An arginine, flanked by lysines and nonpolar side chains, stands out from the strands that form this binding site. The target is a 3-hydroxyacyl-ACP dehydratase of the FabZ family from Microbulbifer, and the binder is a helical miniprotein of 63 residues. All structures and binding effects here come from computer models, not from measurement.

Target sequence: MYKTIDIRELIPHREPFLLIDQIVDYSPGVALHAQRSVSESDYWFKGHFPGFPIMPGVLVTEALAQSCAAFLALEAKSITDTQKLAADQVYVLLHSDIKFPKAVFPGAPLELRVKIVSDSDAFREFKVQALQSGKICARGTLKVSATSLQAVDHTKAQPA

Starting binder: MTLEELREESKRELARLVEEQKARGDALVELDYDEFYRLIEDAESIDELEEIMEGVREWLMPN

Modelled complex:
């Protein structure tokens, strides 16, 4: 049962920028289904838009990206040791090509589906879809890469 | 073409894409089939159904 996995053990994101609640299903090497409750109390609804709450497409995209990160974290656990492999890694979004056929409203949960289609040294490519109330609200592709904090240490050769 | 005619064509295309995915050895076809079938059933316009089918093809076809 993947719903009991603590997301904070899989990815480094924290409130207020942790946008997935639980893993609903995981198919090793293939795909992951995550879920997010979408509440009127979520901070972005105060400004997007007053009196007309719509979850910003960029945040739907971020939730999909965090789902890709969770997939990759589970892949690492199934291949190697169960702990601390991602302690100093962060996932960065390299490219997104997302359409938003329908708006996401507060109320029903957002279903986040990601499927890996390319795995190279440079990046991982995913097909992604977000659904709410049985409607596709976002779809397309994301490319992500894991990097360590040491990958940015090259800045000491650059003048301030 | 009417919405109902497009809906029936879409179901046939879904079935074909799922069979092709199975032939390629892709593992998740059964959950994809049920979810996409429901989306096709519930579509309320030709434009919506065409959008769904773009998403179905994007998800199921090889890259």
């Amino acid at each position: 049962m993947y719903k009991t996995i603590d997301i904070r053990e899989l990815i480094p994101h924290r409130e207020p920028f942790l946008l997935i609640d639980q893993i609903v299903d995981y198919s090793p090497g293939v795909a992951l289904h995550a879920q997010r409750s979408v509440s009127e109390s979520d901070y972005w609804f105060k400004g997007h838009f007053p009196g007309f709450p719509i979850m910003p497409g960029v945040l739907v995209t971020e939730a999909l990206a965090q789902s890709c990160a969770a997939f990759l974290a589970l892949e690492a656990k199934s291949i190697t040791d169960t702990q601390k492999l991602a302690a100093d890694q962060v996932y960065v979004l390299l490219h997104s090509d997302i359409k938003f056929p329908k708006a996401v409203f507060p109320g029903a949960p957002l279903e986040l589906r990601v499927k890996i289609v390319s795995d190279s040294d440079a990046f991982r490519e995913f097909k992604v879809q977000a659904l709410q109330s049985g409607k596709i609200c976002a779809r397309g592709t994301l490319k992500v890469s894991a990097t360590s904090l040491q990958a940015v240490d090259h800045t000491k050769a650059q003048p301030a | 073409m009417t919405l109902e005619e497009l809906r029936e064509e879409s179901k046939r295309e879904l079935a074909r894409l799922v069979e092709e995915q199975k032939a390629r050895g892709d593992a998740l076809v059964e959950l994809d089939y049920d979810e996409f079938y429901r989306l096709i059933e519930d579509a309320e316009s030709i434009d919506e159904l065409e959008e769904i089918m773009e998403g179905v093809r994007e998800w199921l076809m090889p890259n």

Each variant is made from the working design, the best so far, and compared with it.

Leu39, in the binder's second helix, rests on target Leu131, Gly134 and Ile136. What is the expected effect of Leu39Met on binding?

Prediction: Binding improves, and Met39 enters the working design. It touches the same residues, while binder Asp26 and Asp32 gain salt bridges to target Lys115 and Arg113, respectively. The flexible methionine may let the helix settle differently, though its own contacts do not explain the gain.

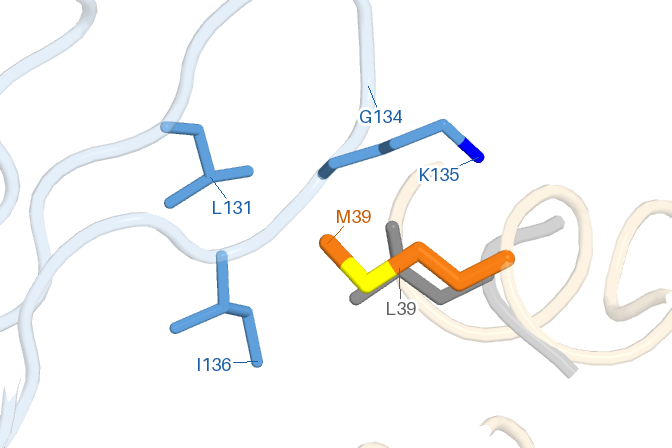
Leu39Met beside target Leu131, Gly134, Lys135 and Ile136, with the old side chain gray, the new one orange and target residues blue. Each close-up shows one of several predicted models, with close polar atoms joined by dashes; some don't hold up in repeat predictions, and the text doesn't count them.

Trp59, in the binder's third helix, lies against target Arg113, Val114, Lys115, Lys127, Val128 and Gln129. Does Trp59Phe push affinity up or down?

Prediction: Down, sharply. Phenylalanine keeps most contacts but no longer reaches Val114. The smaller ring probably fills the space less well in this setting.

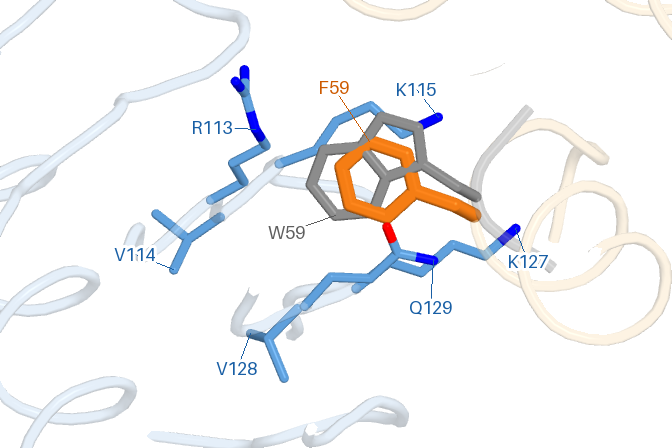
Trp59Phe among target Arg113 to Lys115 and Lys127 to Gln129.

Binder Gln21 grazes target Lys115, Phe36 brushes target Arg113, Gln129 and Ile136, and Trp59 sits as before. Does Gln21Arg + Phe36Tyr + Trp59Phe hold the target as well as the working design does?

Prediction: Yes, and better, so all three swaps are kept. Tyr36 hydrogen-bonds to Arg113 and Gln129, and the backbone of binder Gly25 and Ala27 bonds to target Ser27. These gains may outweigh Arg21's like charge near Lys115 and the loss of binder Glu51's salt bridge to target Arg139. No swap can be credited alone, but the cost of Phe59 evidently depends on its company.

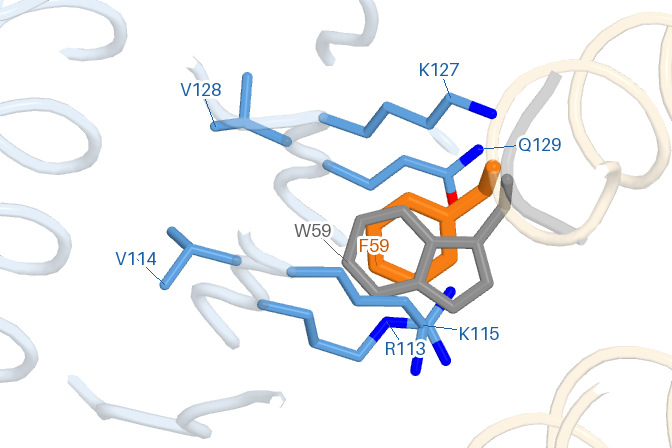
Trp59Phe, one of the three swaps, with target Arg113 to Lys115 and Lys127 to Gln129.

Glu35, in the binder's second helix, leans on target Leu131. Gain, loss or no change from Glu35Asp?

Prediction: Gain, and Asp35 is carried forward. It still touches Leu131 and adds a salt bridge to target Arg113, although binder Tyr36 gives up its hydrogen bond to that arginine. The shorter side chain seems to place the negative charge better.

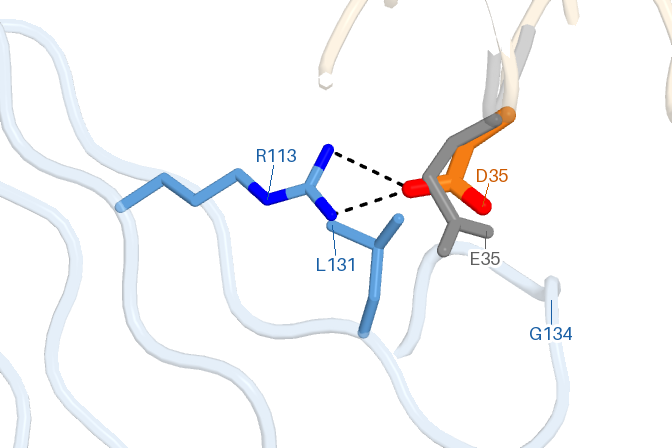
Glu35Asp with target Arg113, Leu131 and Gly134.

Binder Asp35 pairs with target Arg113, Met39 covers target Leu131 and Gly134 to Ile136, and Glu51 just reaches target Pro101. Does Asp35Glu + Met39Ile + Glu51Arg retain less affinity?

Prediction: Yes, far less, and no reliable complex emerges. Undoing the helpful aspartate, branching the side chain at 39 and adding positive charge near a basic surface could each contribute.

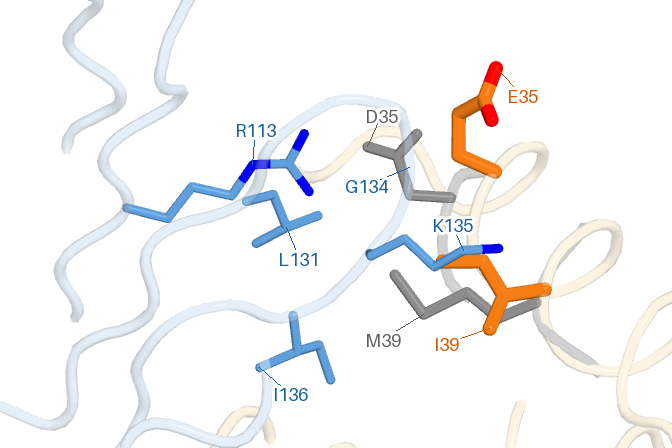
Met39Ile and Asp35Glu laid onto the earlier pose, near target Arg113, Leu131 and Gly134 to Ile136.

Leu28, early in the binder's second helix, nestles against target Asp25, Tyr26, Ser27, Ala31 and Leu32. Is Leu28Glu worse at binding?

Prediction: Yes, much worse. Glutamate makes hydrogen bonds with target Ser27 and His33 but loses Tyr26 and Leu32. A charge is probably a poor trade for snug nonpolar packing, especially beside Asp25.

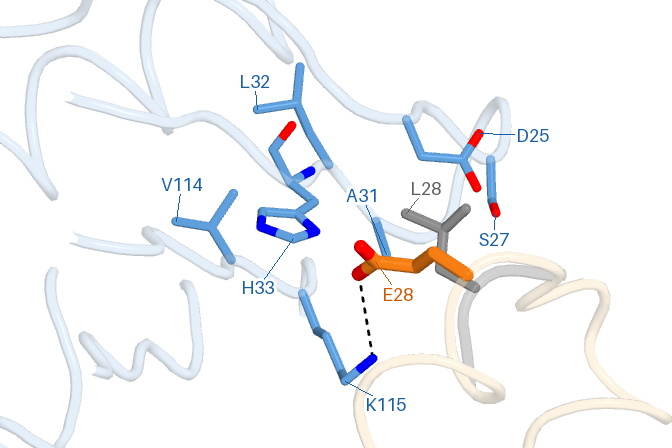
Leu28Glu with nearby target residues, including Asp25, Ser27, Ala31, Leu32 and His33.

Binder Phe59 lies against target Arg113, Lys115 and Lys127 to Gln129. What should Phe59Gln do to binding?

Prediction: Weaken it greatly, leaving no trustworthy pose. Arginine and lysine have long hydrocarbon stems, which a flat ring presumably covers better than a polar amide can.

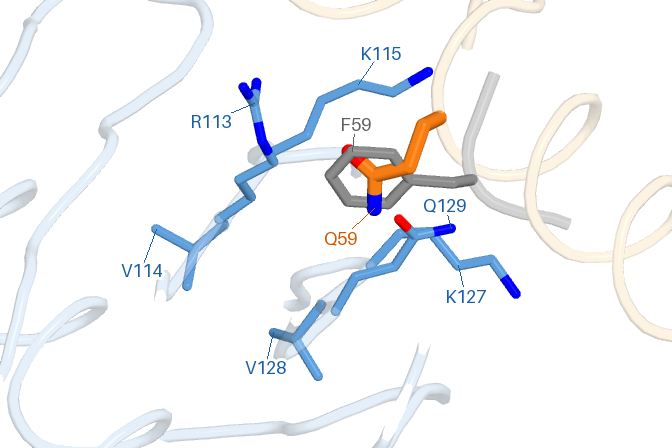
Phe59Gln with target Arg113 to Lys115 and Lys127 to Gln129.

With the binder's Phe59 ring in that same spot, does Phe59Ser move affinity up or down?

Prediction: Far down, again without a dependable complex. Small, polar serine would leave most of the ring's space empty, which supports a need for bulk here.

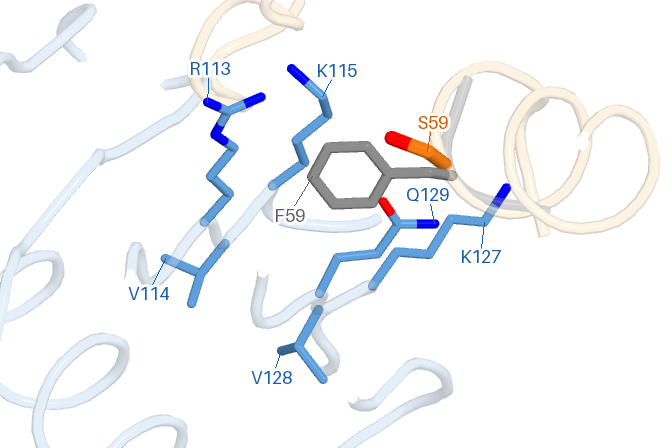
Phe59Ser laid onto the earlier pose, among target Arg113 to Lys115 and Lys127 to Gln129.

Asp32, in the binder's second helix, forms salt bridges with target Arg113 and Lys115. Does the Asp32Glu variant hold on as well?

Prediction: Yes, about as well, so Asp32 stays. Glutamate keeps the bridge to Lys115 and simply rests against Arg113. Preserving the charge may matter more than its exact reach.

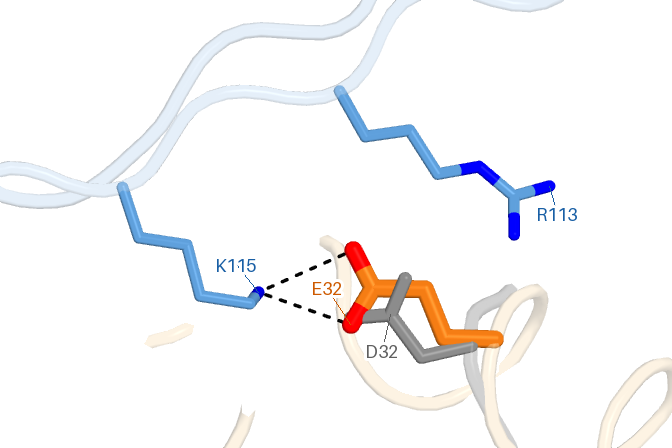
Asp32Glu with target Arg113 and Lys115.

Ala27, in the loop before the binder's second helix, hydrogen-bonds through its backbone to target Ser27. Gain, loss or no change from Ala27Asn?

Prediction: Essentially no change, and the swap is not adopted. Asparagine keeps the same bond, which likely depends little on the side chain.

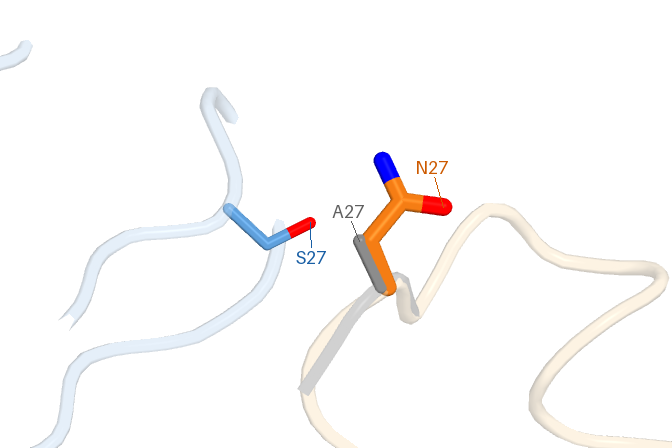
Ala27Asn beside target Ser27.

Arg24, in the binder's first helix, only skims target Val30. Does Arg24Ala retain less affinity?

Prediction: No, it retains about the same, and the working design is unchanged. Alanine is just as marginal a contact, suggesting that this position contributes little.

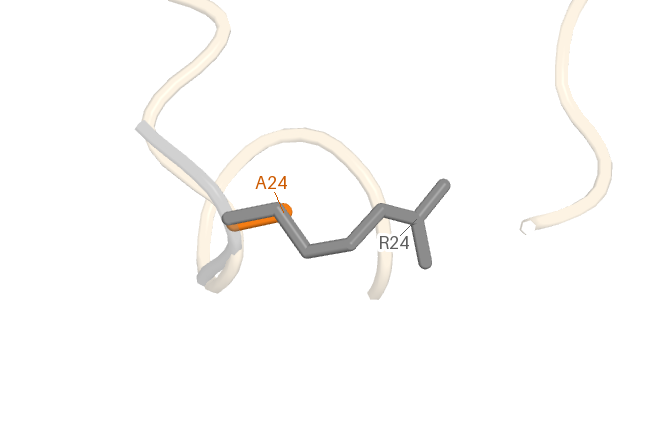
Arg24Ala, with no target residue close enough to be drawn.

Binder Leu28 fills the patch around target Tyr26 and Leu32, Asp35 pairs with target Arg113, and Phe59 lies between target Lys115 and Lys127. Is Leu28Ala + Asp35Leu + Phe59Tyr a worse binder?

Prediction: Yes, by a wide margin. Ala28 hardly reaches target Ser27, Leu35 touches Arg113 without a salt bridge, and the binder loop loses its bonds to Ser27. Tyr59 keeps the ring's contacts, so the other swaps are likelier causes, though none is isolated.

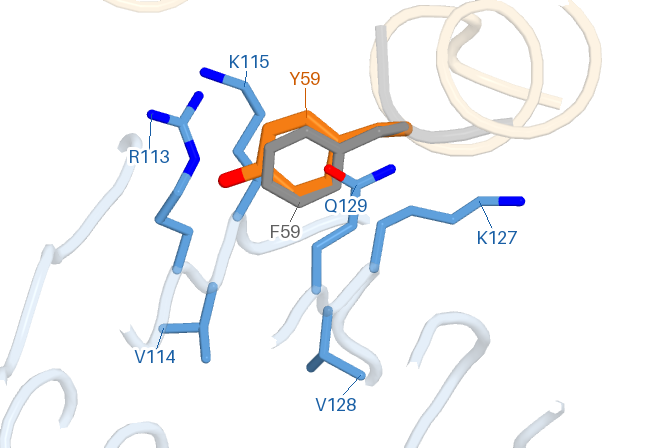
Phe59Tyr with target Arg113 to Lys115 and Lys127 to Gln129.

Binder Arg21 sits near target Lys115, and Met39 covers the target's Leu131 patch. Binder Glu58 forms a salt bridge with target Arg139 and hydrogen bonds with target Lys127 and Gly140. What effect is expected from Arg21Glu + Met39Leu + Glu58Arg?

Prediction: Greatly diminished binding, with no convincing pose. Arg58 would put like charges together at Arg139, and Leu39 reverses an earlier gain. Either could mask any benefit from Glu21.

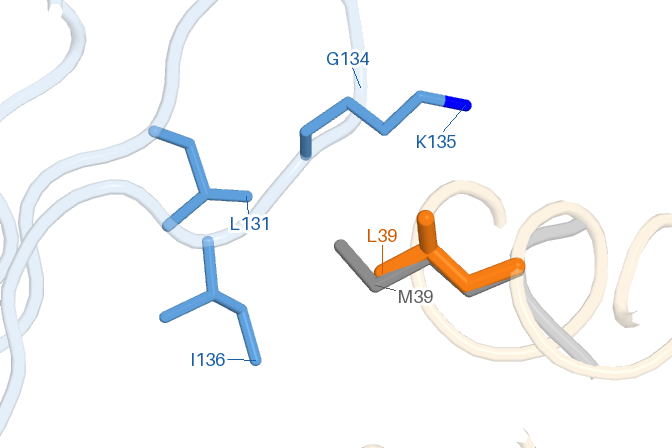
Met39Leu laid onto the earlier pose, beside target Leu131 and Gly134 to Ile136.

Binder Leu28 contacts target Asp25 to Ser27, Ala31 and Leu32. Does Leu28Phe send affinity up or down?

Prediction: Steeply down. The ring touches only Ala31, and binder Asp26 loses its salt bridge to target Lys115. Phenylalanine seems too bulky to seat here, so nonpolar character alone is not enough.

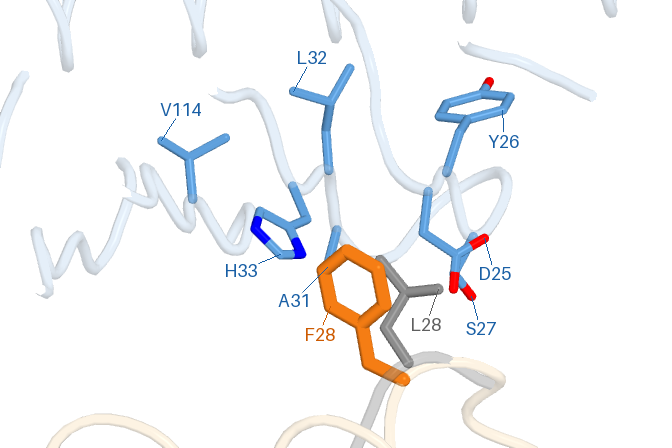
Leu28Phe with nearby target residues, including Asp25 to Ser27 and Ala31 to His33.

Binder Met39 lies across target Leu131, Gly134, Lys135 and Ile136. Does Met39Tyr keep as firm a hold?

Prediction: Yes, roughly as firm, and Met39 remains. Tyrosine trades Leu131 and Gly134 for target Lys102 while keeping Lys135 and Ile136. This patch appears open enough for a ring to find other packing.

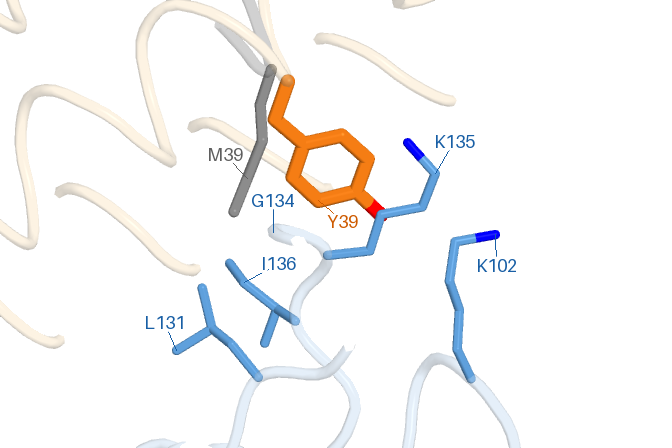
Met39Tyr with target Lys102, Leu131 and Gly134 to Ile136.

Asp26, in the binder's loop, touches target Val30 and pairs with target Lys115. Gain, loss or no change from Asp26Phe?

Prediction: A large loss. Phenylalanine still touches Val30 but cannot form the salt bridge, and the loop's bonds to target Ser27 disappear. The aspartate probably helps hold the whole loop in place.

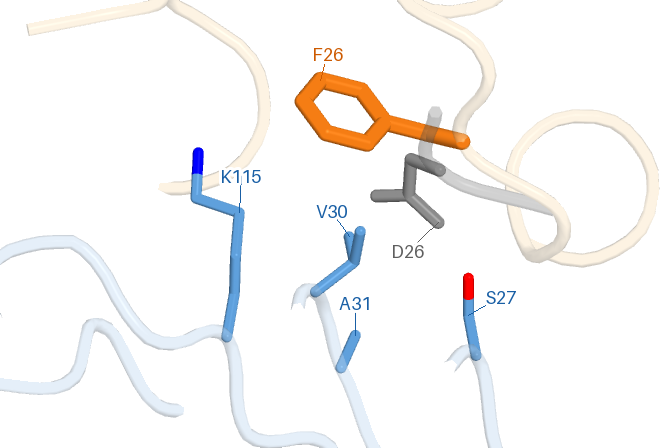
Asp26Phe with target Ser27, Val30, Ala31 and Lys115.

The best design overall carries Gln21Arg + Glu35Asp + Phe36Tyr + Leu39Met + Trp59Phe. It is predicted to bind far better than the start, with a confidently modelled interface.

Final binder: MTLEELREESKRELARLVEERKARGDALVELDYDDYYRMIEDAESIDELEEIMEGVREFLMPN

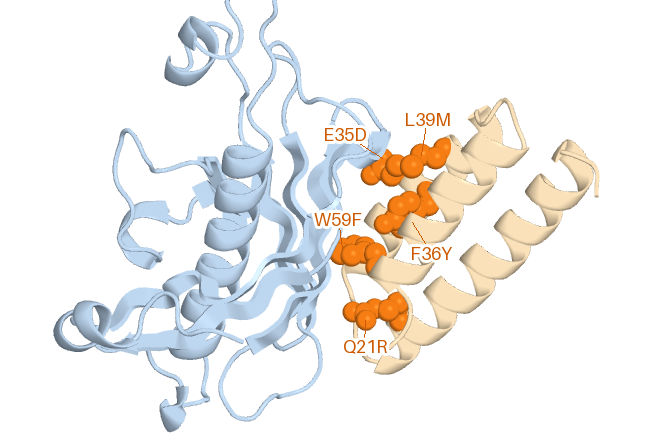
The final complex, with the target pale blue, the binder pale orange and the side chains that differ from the start as orange spheres.

The predictions favor a binder that meets this target's positive charges with acids and covers the surface between them with well-fitted side chains. Binder positions 26, 32 and 35 face target Lys115 and Arg113. Aspartate suits all three, and glutamate serves equally at 32. Glu58 pairs with target Arg139, though it is never varied alone.

For packing, the models favor leucine at binder position 28, methionine or tyrosine at 39, and an aromatic ring at 59, where phenylalanine succeeds in the company of Arg21 and Tyr36. Tyr36 also supplies a hydrogen bond to target Gln129, while binder positions 24 and 27 tolerate the swaps tried. The changes to avoid are a charge or a bulky ring at 28, a polar side chain without a ring at 59, and a ring in place of the acid at 26.